The nanobody covered a mostly helical patch in the later part of the target's chain, running on to the loop near its end. The patch mixed acidic side chains, a lysine and a pair of neighboring tyrosines with smaller polar and greasy spots. The target was 2-hydroxy-3-oxopropionate reductase from Bacillota, an enzyme that interconverts tartronate semialdehyde and glycerate. Every structure and every effect on binding described here came from a structure prediction model and its rating of the interface; nothing was measured.

Target sequence: MPLFEAMGKNIIYCGNSGMGQHTKMANQIAIAGAVTGVAEAIIYAEKMGLDQNTMLNAISAGAAGSWQMTNNGPKMINHDTTPGFFIKHFVKDMNIALDCATKNNLELPVLKLVQSMYQDMIDHGEEDLGTQAIYEYYLHK

Starting nanobody sequence: QVQLVESGGGLVQAEGSLRLSCLVSGDVSLSNVLGWYRQAPGKQREFVARIVGGVLLQYADSVRGRFTISKDNSKKTLYLQMGSLQPEDTAVYYCRLVDGRTYWGQGTQVTVSS

Predicted complex (target, then binder):
């Protein structure tokens, strides 16, 4: 069983004993793409003069739909940054996934970019906001 | 090991221009979050400009329209072109890179005299 670092850190095993944890990490990887995709779709709608709520309602039941679109999309539109899932916890999960990916020579460029945006938010004191607050980061307001 | 080394600071008169450079070495990507921060004496470090994903450019309100952030991937260098400089722009300017971890340069002094 590989152990990559010890003592003084939250160390996650990247091996057979962590298979349930790897499923959670895969889940968080998928969420990273989904939440930022929803944010960018809402930005696109605003720029092109679409009503953002109408746009979300039109696509949420189709192939673009996700829990992130349905539950966090409306929060983004309303500038509601109150947490359901905290940024600090999301970044922790993404860091675990990236660490395991690195140790296995796996490149995850979308996850790296998304993690770096949320880490930047943490560095500015926003760790206690909900993950949908990434929309505000895109707007820089 | 990752190093960020700023250069191009100095003394300049108001309304003048400077171009800061930040040379990046080590095993990191310039494709995530890159930026500039500054810290005036007695003040907290503040955001100046950043590039997100190589395409999204963001600026603090105090510098928008006067400063331009850019990068050159082949030279592994981040730039800050500073125009219409004012005494309130006087600060130590820090290069910053986020690639899994946050990395900072040691800073370069910019002094704008009136």
């Amino acid at each position: 069983m590989p152990l990559f670092e010890a003592m003084g850190k939250n160390i996650i095993y990247c091996g057979n004993s962590g298979m349930g944890q790897h499923t959670k990490m895969a889940n968080q990887i998928a969420i990273a793409g989904a939440v930022t995709g929803v944010a960018e779709a809402i930005i696109y709608a605003e720029k092109m003069g679409l009503d953002q709520n109408t746009m979300l309602n039109a696509i949420s039941a189709g192939a673009a739909g996700s829990w992130q679109m349905t539950n966090n999309g409306p929060k983004m539109i309303n500038h509601d940054t109150t947490p359901g899932f905290f940024i600090k916890h999301f970044v922790k999960d993404m860091n675990i996934a990236l660490d395991c990916a690195t140790k296995n020579n796996l490149e995850l460029p979308v996850l790296k970019l998304v993690q770096s945006m949320y880490q930047d938010m943490i560095d500015h004191g926003e760790e206690d906001l909900g993950t949908q607050a990434i929309y505000e980061y895109y707007l820089h307001k | 090991q990752v190093q960020l080394v700023e250069s191009g600071g100095g003394l300049v008169q108001a309304e003048g221009s400077l171009r800061l450079s930040c040379l990046v070495s080590g095993d990191v990507s310039l494709s995530n979050v890159l930026g500039w921060y500054r810290q005036a004496p007695g003040k907290q470090r503040e955001f100046v400009a950043r590039i997100v994903g190589g395409v999204l450019l963001q600026y603090a309100d105090s510098v928008r329209g006067r400063f331009t952030i850019s990068k050159d991937n082949s030279k592994k260098t981040l730039y800050l072109q500073m125009g219409s400089l004012q005494p309130e722009d006087t600060a130590v300017y820090y290069c910053r890179l986020v690639d899994g971890r946050t990395y900072w340069g040691q800073g370069t002094q910019v002094t704008v005299s009136s």

Numbering is sequential along each chain. In the starting model, binder Arg50 and Arg96 formed salt bridges with target Asp120, and Arg96 also reached Asp123. Binder Asn32 sat by Lys112 and Leu113, Val52 lay between Met117 and Tyr137, and Gln58 and Tyr59 covered the stretch from Tyr137 to His140. Each step below was made on the parent, meaning the best design so far.

The first step paired two swaps, Asn32→Asp in CDR1 and Tyr59→His in CDR2. Benchmarked against the parent, the Asn32→Asp, Tyr59→His variant ranked far lower for predicted binding, so the parent stayed. Asn32 had packed on target Lys112 and Leu113, its side chain hydrogen-bonding to the Leu113 backbone, while Tyr59 had used its own backbone to bond His140. The model gave no reliable placement for the variant. Losing the neutral amide at 32 may have hurt, but the two swaps can't be separated.

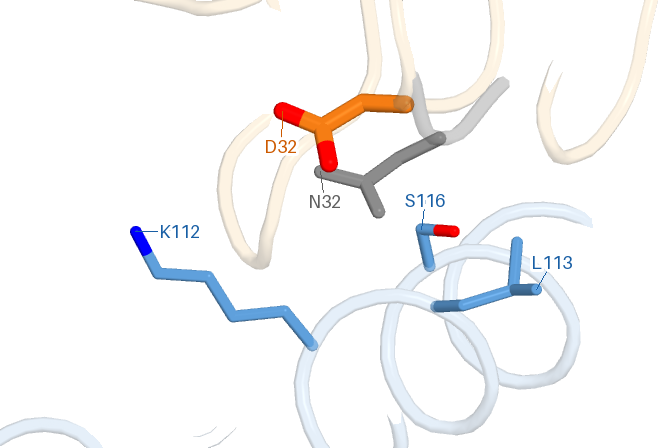
Asn32→Asp, with the old side chain in gray, the new one in orange and target Lys112, Leu113 and Ser116 in blue, the variant laid onto the earlier design's pose. These views use one predicted model apiece and draw its polar contacts as dashes; only those that persist from model to model count as bonds in the text.

The next step was a single swap in CDR2, Gln58→Ala. Honestly, the Gln58→Ala mutant looked like a big step backward in predicted binding, and the parent was kept. The Gln58 side chain had hydrogen-bonded to the backbone of target Tyr137 and Tyr138 and rested against His140. Alanine has no polar group to make those bonds, which probably explains why the model lost confidence in the complex.

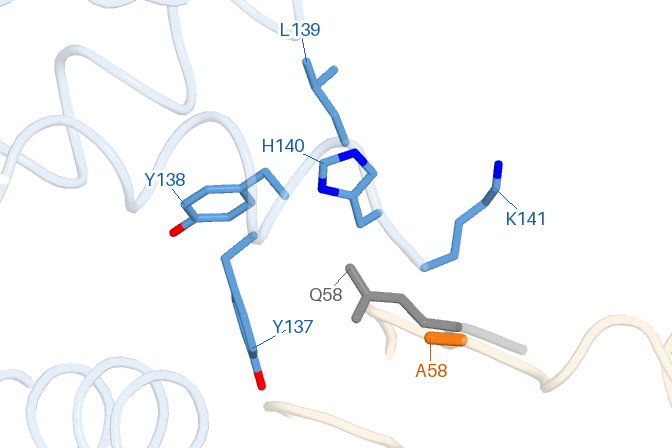
Gln58→Ala beside target Tyr137, Tyr138, Leu139, His140 and Lys141.

Two more CDR2 positions were changed together, Arg50→Leu and Leu56→Trp. The effect of Arg50→Leu plus Leu56→Trp on predicted binding was strongly detrimental, and the parent was unchanged. Arg50 had paired with target Asp120 and packed on Tyr137; Leu56 had packed on Tyr138. No trustworthy pose came back. Leucine carries no charge to answer Asp120, a likely part of the trouble, though the larger Trp56 may have contributed.

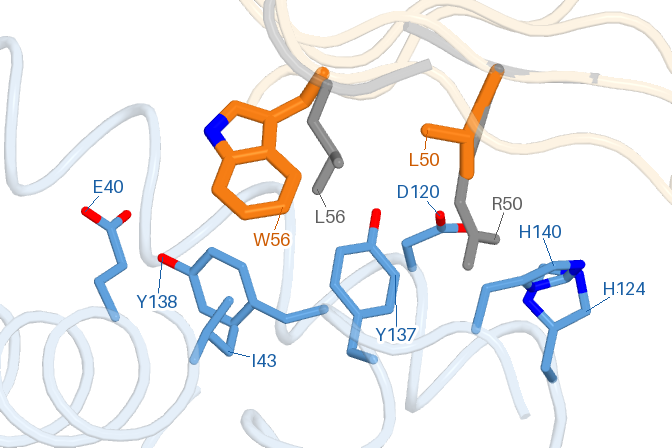
Arg50→Leu and Leu56→Trp near target Asp120, His124, Tyr137, Tyr138 and His140, the variant laid onto the earlier design's pose.

Gly53→Lys and Gln58→Leu came next, both in CDR2. The Gly53→Lys, Gln58→Leu variant probably bound much less strongly, going by the prediction, and the parent stood. Gly53 had only grazed target Leu113, whereas Gln58 held the Tyr137 and Tyr138 backbone. The model could not place the variant with confidence. Leucine is greasy and cannot replace glutamine's hydrogen bonds, which fits the result, but Lys53 was never tested alone.

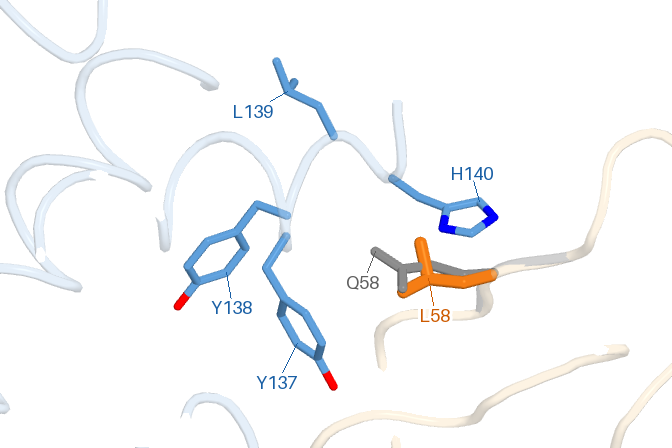
Gln58→Leu beside target Tyr137, Tyr138, Leu139 and His140, the variant laid onto the earlier design's pose.

The following step joined Tyr59→Gln in CDR2 with Val98→Ile in CDR3. Benchmarked against the parent, the Tyr59→Gln, Val98→Ile variant ranked higher for predicted binding and became the new parent. At 59, the backbone hydrogen bond to target His140 gave way to a slight touch. At 98, the side chain kept its packing on Ser116 and Gln119 and now reached Asp120 as well. The slightly larger isoleucine may have filled that spot better, though this pair alone couldn't show which swap helped.

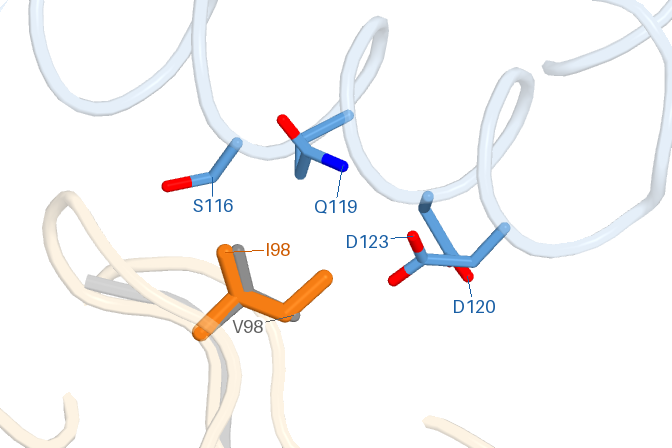
Val98→Ile near target Ser116, Gln119, Asp120 and Asp123.

Ile98→Val then put the original residue back at 98 while leaving Gln59 in place. Honestly, the Ile98→Val mutant looked like a large step backward in predicted binding, so Ile98 stayed in the parent. Valine still packed on target Ser116 and Gln119 but no longer touched Asp120. This single swap isolated position 98: with Gln59 present, the model clearly preferred isoleucine, plausibly for its extra bulk.

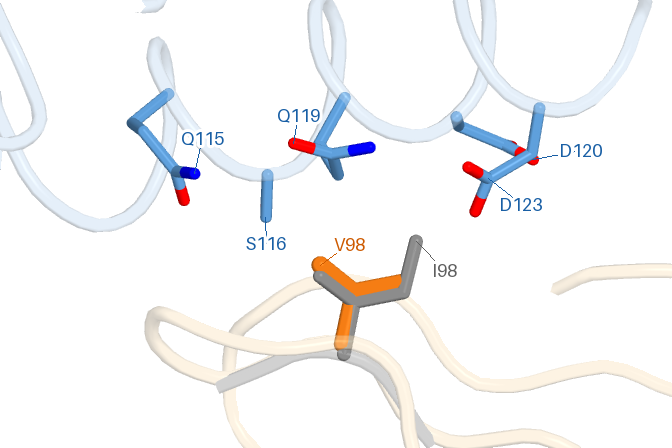
Ile98→Val near target Gln115, Ser116, Gln119, Asp120 and Asp123.

Arg96→Lys changed one basic residue for another in CDR3. The effect of Arg96→Lys on predicted binding was favorable, and Lys96 was carried into the parent. Both side chains formed salt bridges with target Asp120 and Asp123 and packed on Asp123. Nearby, binder Val33 gained packing on Asp120 and Thr102 on Asp123. The retained positive charge suits this acidic pair, but the contacts don't settle why lysine did better than arginine.

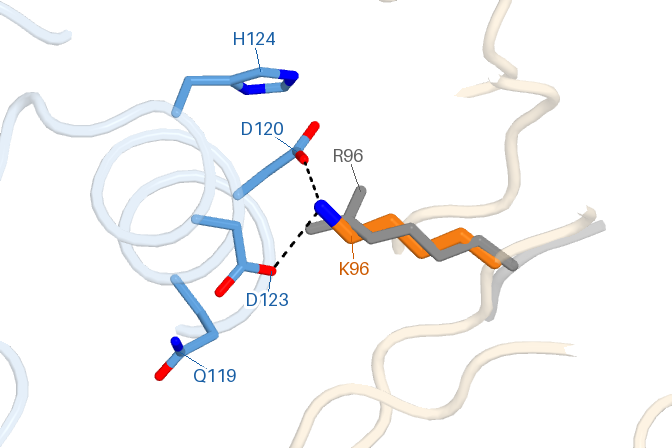
Arg96→Lys near target Gln119, Asp120, Asp123 and His124.

Gly100→Asp placed a charged side chain on a CDR3 glycine. The Gly100→Asp variant probably bound much less strongly, by the model's estimate, and the parent kept its glycine. Gly100 had used its backbone to hydrogen-bond target Gln115. Asp100 made no lasting contact, the whole pose moved, and binder Asn32 lost its packing on Lys112. There may simply have been little room for a side chain here.

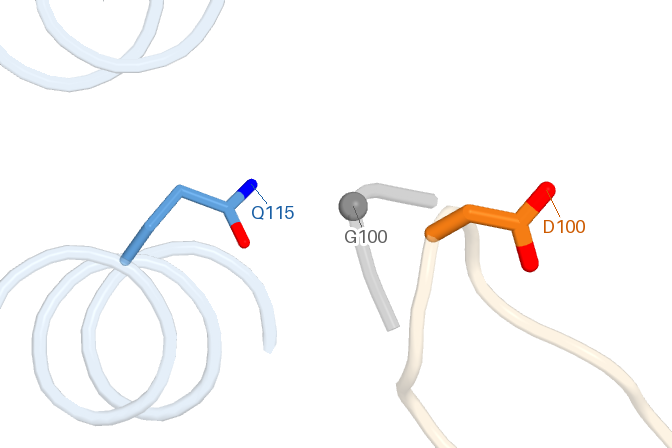
Gly100→Asp beside target Gln115.

Val33→Ala in CDR1 was combined with Ile98→Val in CDR3. Benchmarked against the parent, the Val33→Ala, Ile98→Val variant ranked far lower for predicted binding and was not carried forward. Val33 had packed on target Ser116, Met117 and Asp120, beside the surface covered by Ile98. The resulting pose was too uncertain to read. Both swaps trimmed greasy bulk, but Ile98→Val had already been costly alone, so the share owed to Ala33 is unknown.

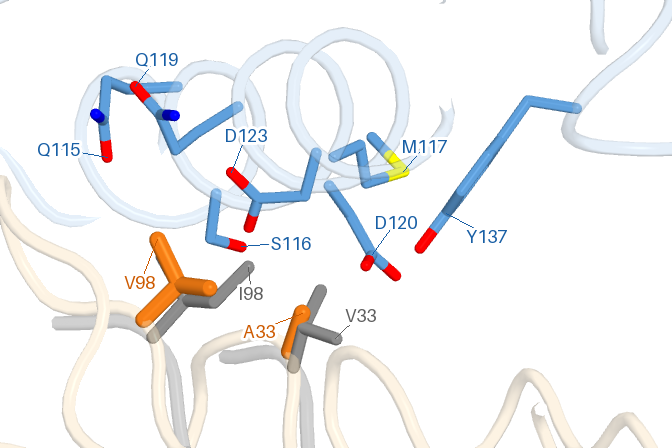
Val33→Ala and Ile98→Val near target Ser116, Met117, Gln119, Asp120 and Tyr137.

Val52→Asp in CDR2 and Gly100→His in CDR3 were made together. Honestly, the Val52→Asp, Gly100→His mutant looked like a major step backward in predicted binding, and the parent remained. Val52 had packed between target Met117 and Tyr137, while Gly100 held Gln115 through its backbone. The model reached no dependable arrangement. A charged aspartate is a poor match for that greasy contact, though His100 could have done equal harm.

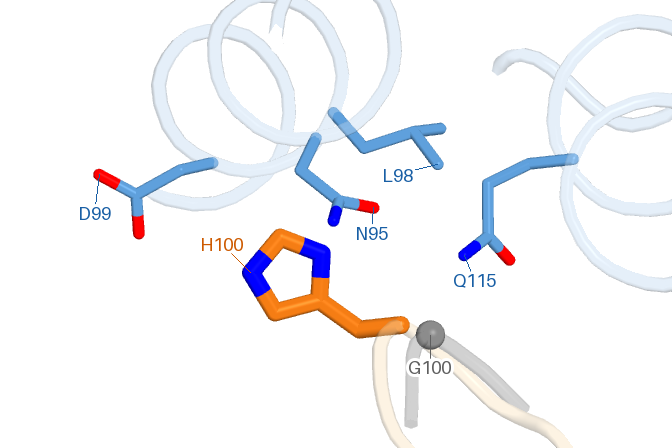
Gly100→His near target Asn95, Leu98, Asp99 and Gln115.

Val52→Ile was a milder swap at the same CDR2 position. The effect of Val52→Ile on predicted binding was neutral, and the parent kept valine. Both residues packed on target Met117 and Tyr137. They are similar greasy side chains, which probably explains the tie; the added bulk brought no new contact.

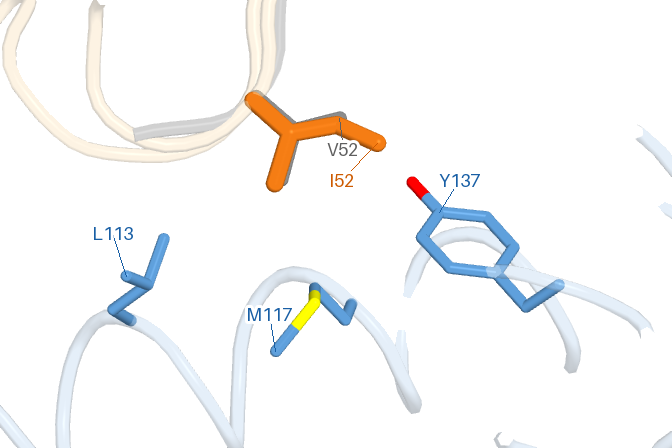
Val52→Ile near target Leu113, Met117 and Tyr137.

Arg50→Val in CDR2 was joined with Thr102→Ser in CDR3. The Arg50→Val, Thr102→Ser variant probably bound much less strongly, as modelled, and the parent was retained. Arg50 had its salt bridge with target Asp120 and its packing on Tyr137; Thr102 hydrogen-bonded to Asp123 and packed on it. No clear pose emerged. Valine cannot supply Arg50's charge, a reasonable suspect, but the effect of Ser102 was not isolated.

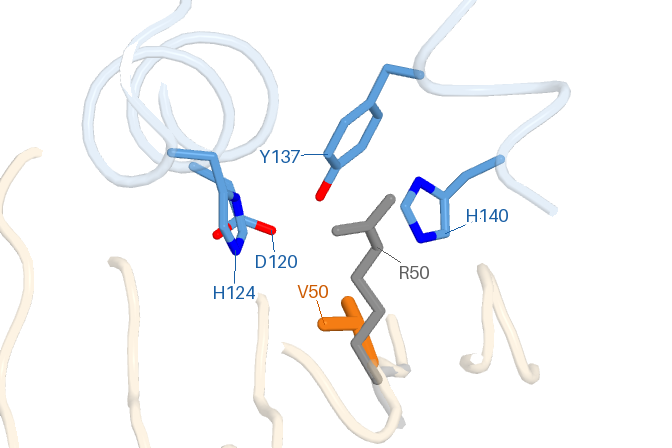
Arg50→Val near target Asp120, His124, Tyr137 and His140, the variant laid onto the earlier design's pose.

Gly53→Asn and Leu56→Phe were paired in CDR2. Benchmarked against the parent, the Gly53→Asn, Leu56→Phe variant ranked far lower for predicted binding, leaving the parent as it was. Gly53 and Leu56 had each made only slight contact, with target Leu113 and Tyr138 respectively. Asn53 and Phe56 packed more fully on those same residues. The contacts therefore don't explain the drop, and neither swap can be singled out.

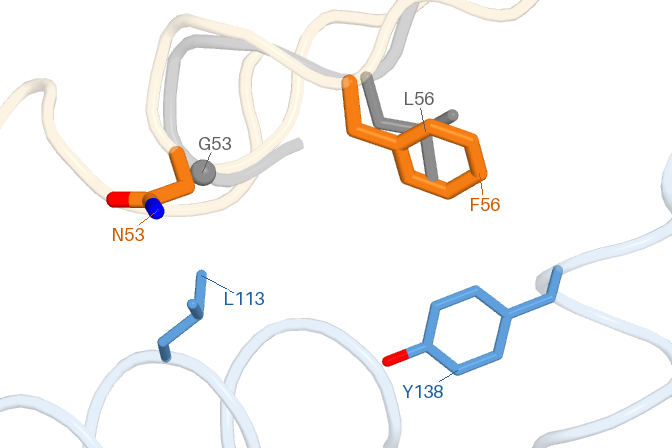
Gly53→Asn and Leu56→Phe beside target Leu113 and Tyr138.

Gln59→Tyr restored the starting residue in CDR2, alongside Asp99→Glu in CDR3. Honestly, the Gln59→Tyr, Asp99→Glu mutant looked like an improvement in predicted binding, and it became the new parent. Gln59 had only brushed target Lys141; Tyr59 regained the backbone hydrogen bond to His140. Glu99 kept the salt bridge that Asp99 had made with Lys112, as its matching negative charge would allow. Binder Val33 also gained a backbone hydrogen bond to Ser116, while Asn32 lost its packing there. The credit can't be divided.

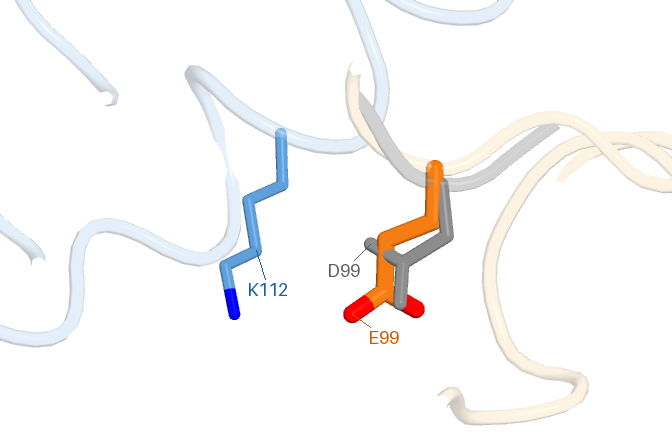
Asp99→Glu beside target Lys112.

Glu99→Trp and Gly100→Gln changed neighboring CDR3 positions. The effect of Glu99→Trp plus Gly100→Gln on predicted binding was severely detrimental, and the parent held. Trp99 found no steady partner on the target, and Gln100 only skimmed Asn95 and Gln115. The pose shifted, costing Asn32 its contacts with Lys112 and the Leu113 backbone, and Val33 its bond to Ser116. Neutral tryptophan could not replace the salt bridge to Lys112, but Gln100 may have added to the damage.

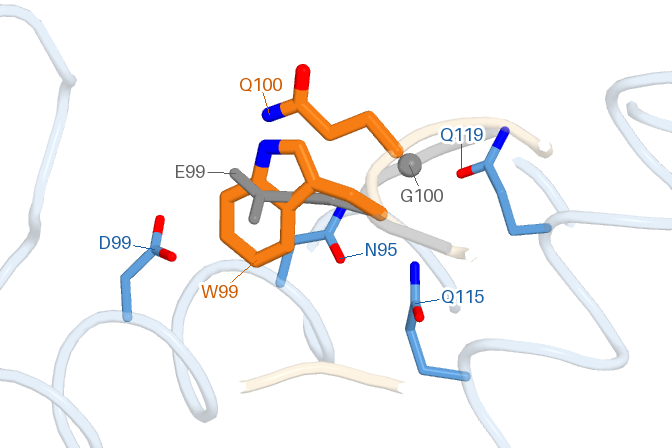
Glu99→Trp and Gly100→Gln near target Asn95, Asp99, Gln115 and Gln119, the old binder laid onto the new pose.

The overall best was the parent with Lys96, Ile98 and Glu99, and with Tyr59 as at the start. Its predicted binding ranked far above the starting design's, and the model was confident in its interface.

Final nanobody sequence: QVQLVESGGGLVQAEGSLRLSCLVSGDVSLSNVLGWYRQAPGKQREFVARIVGGVLLQYADSVRGRFTISKDNSKKTLYLQMGSLQPEDTAVYYCKLIEGRTYWGQGTQVTVSS

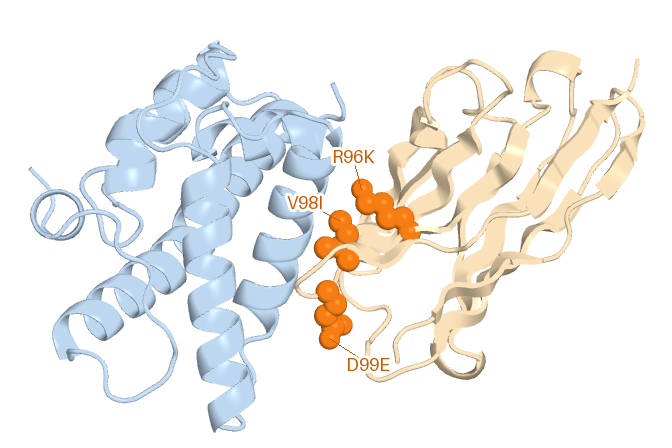
The whole final complex, with the target in pale blue, the binder in pale orange and the side chains that differ from the start as orange spheres.

For this target, the predictions favor a binder that answers the acidic patch with positive charge. Lys96 did so at Asp120 and Asp123, and outranked arginine there. Arg50 also paired with Asp120; both attempts to replace it with a greasy residue failed badly, though each came with a second swap. On the other side, an acidic residue at 99 suited Lys112. Glutamate arrived in a favorable pair, so its own benefit is unproven.

Position 58 wants a side chain that can hydrogen-bond to the backbone of Tyr137 and Tyr138: glutamine did this, and alanine alone was enough to spoil the prediction. Position 98 wants greasy bulk, with isoleucine preferred over valine. Position 52 accepted valine or isoleucine equally, while aspartate appeared only in a failed pair. Gly100 is best left alone: aspartate failed there by itself, and histidine and glutamine failed in company.

Other lessons are softer. Asn32, Val33 and Thr102 made useful-looking contacts, but their replacements were tested only in pairs. Tyr59 was present in the best design, yet glutamine was tolerated in one favorable pair. At 53 and 56, bigger side chains came only in failed pairs, even when they added contacts, so more contact should not be taken as better predicted binding.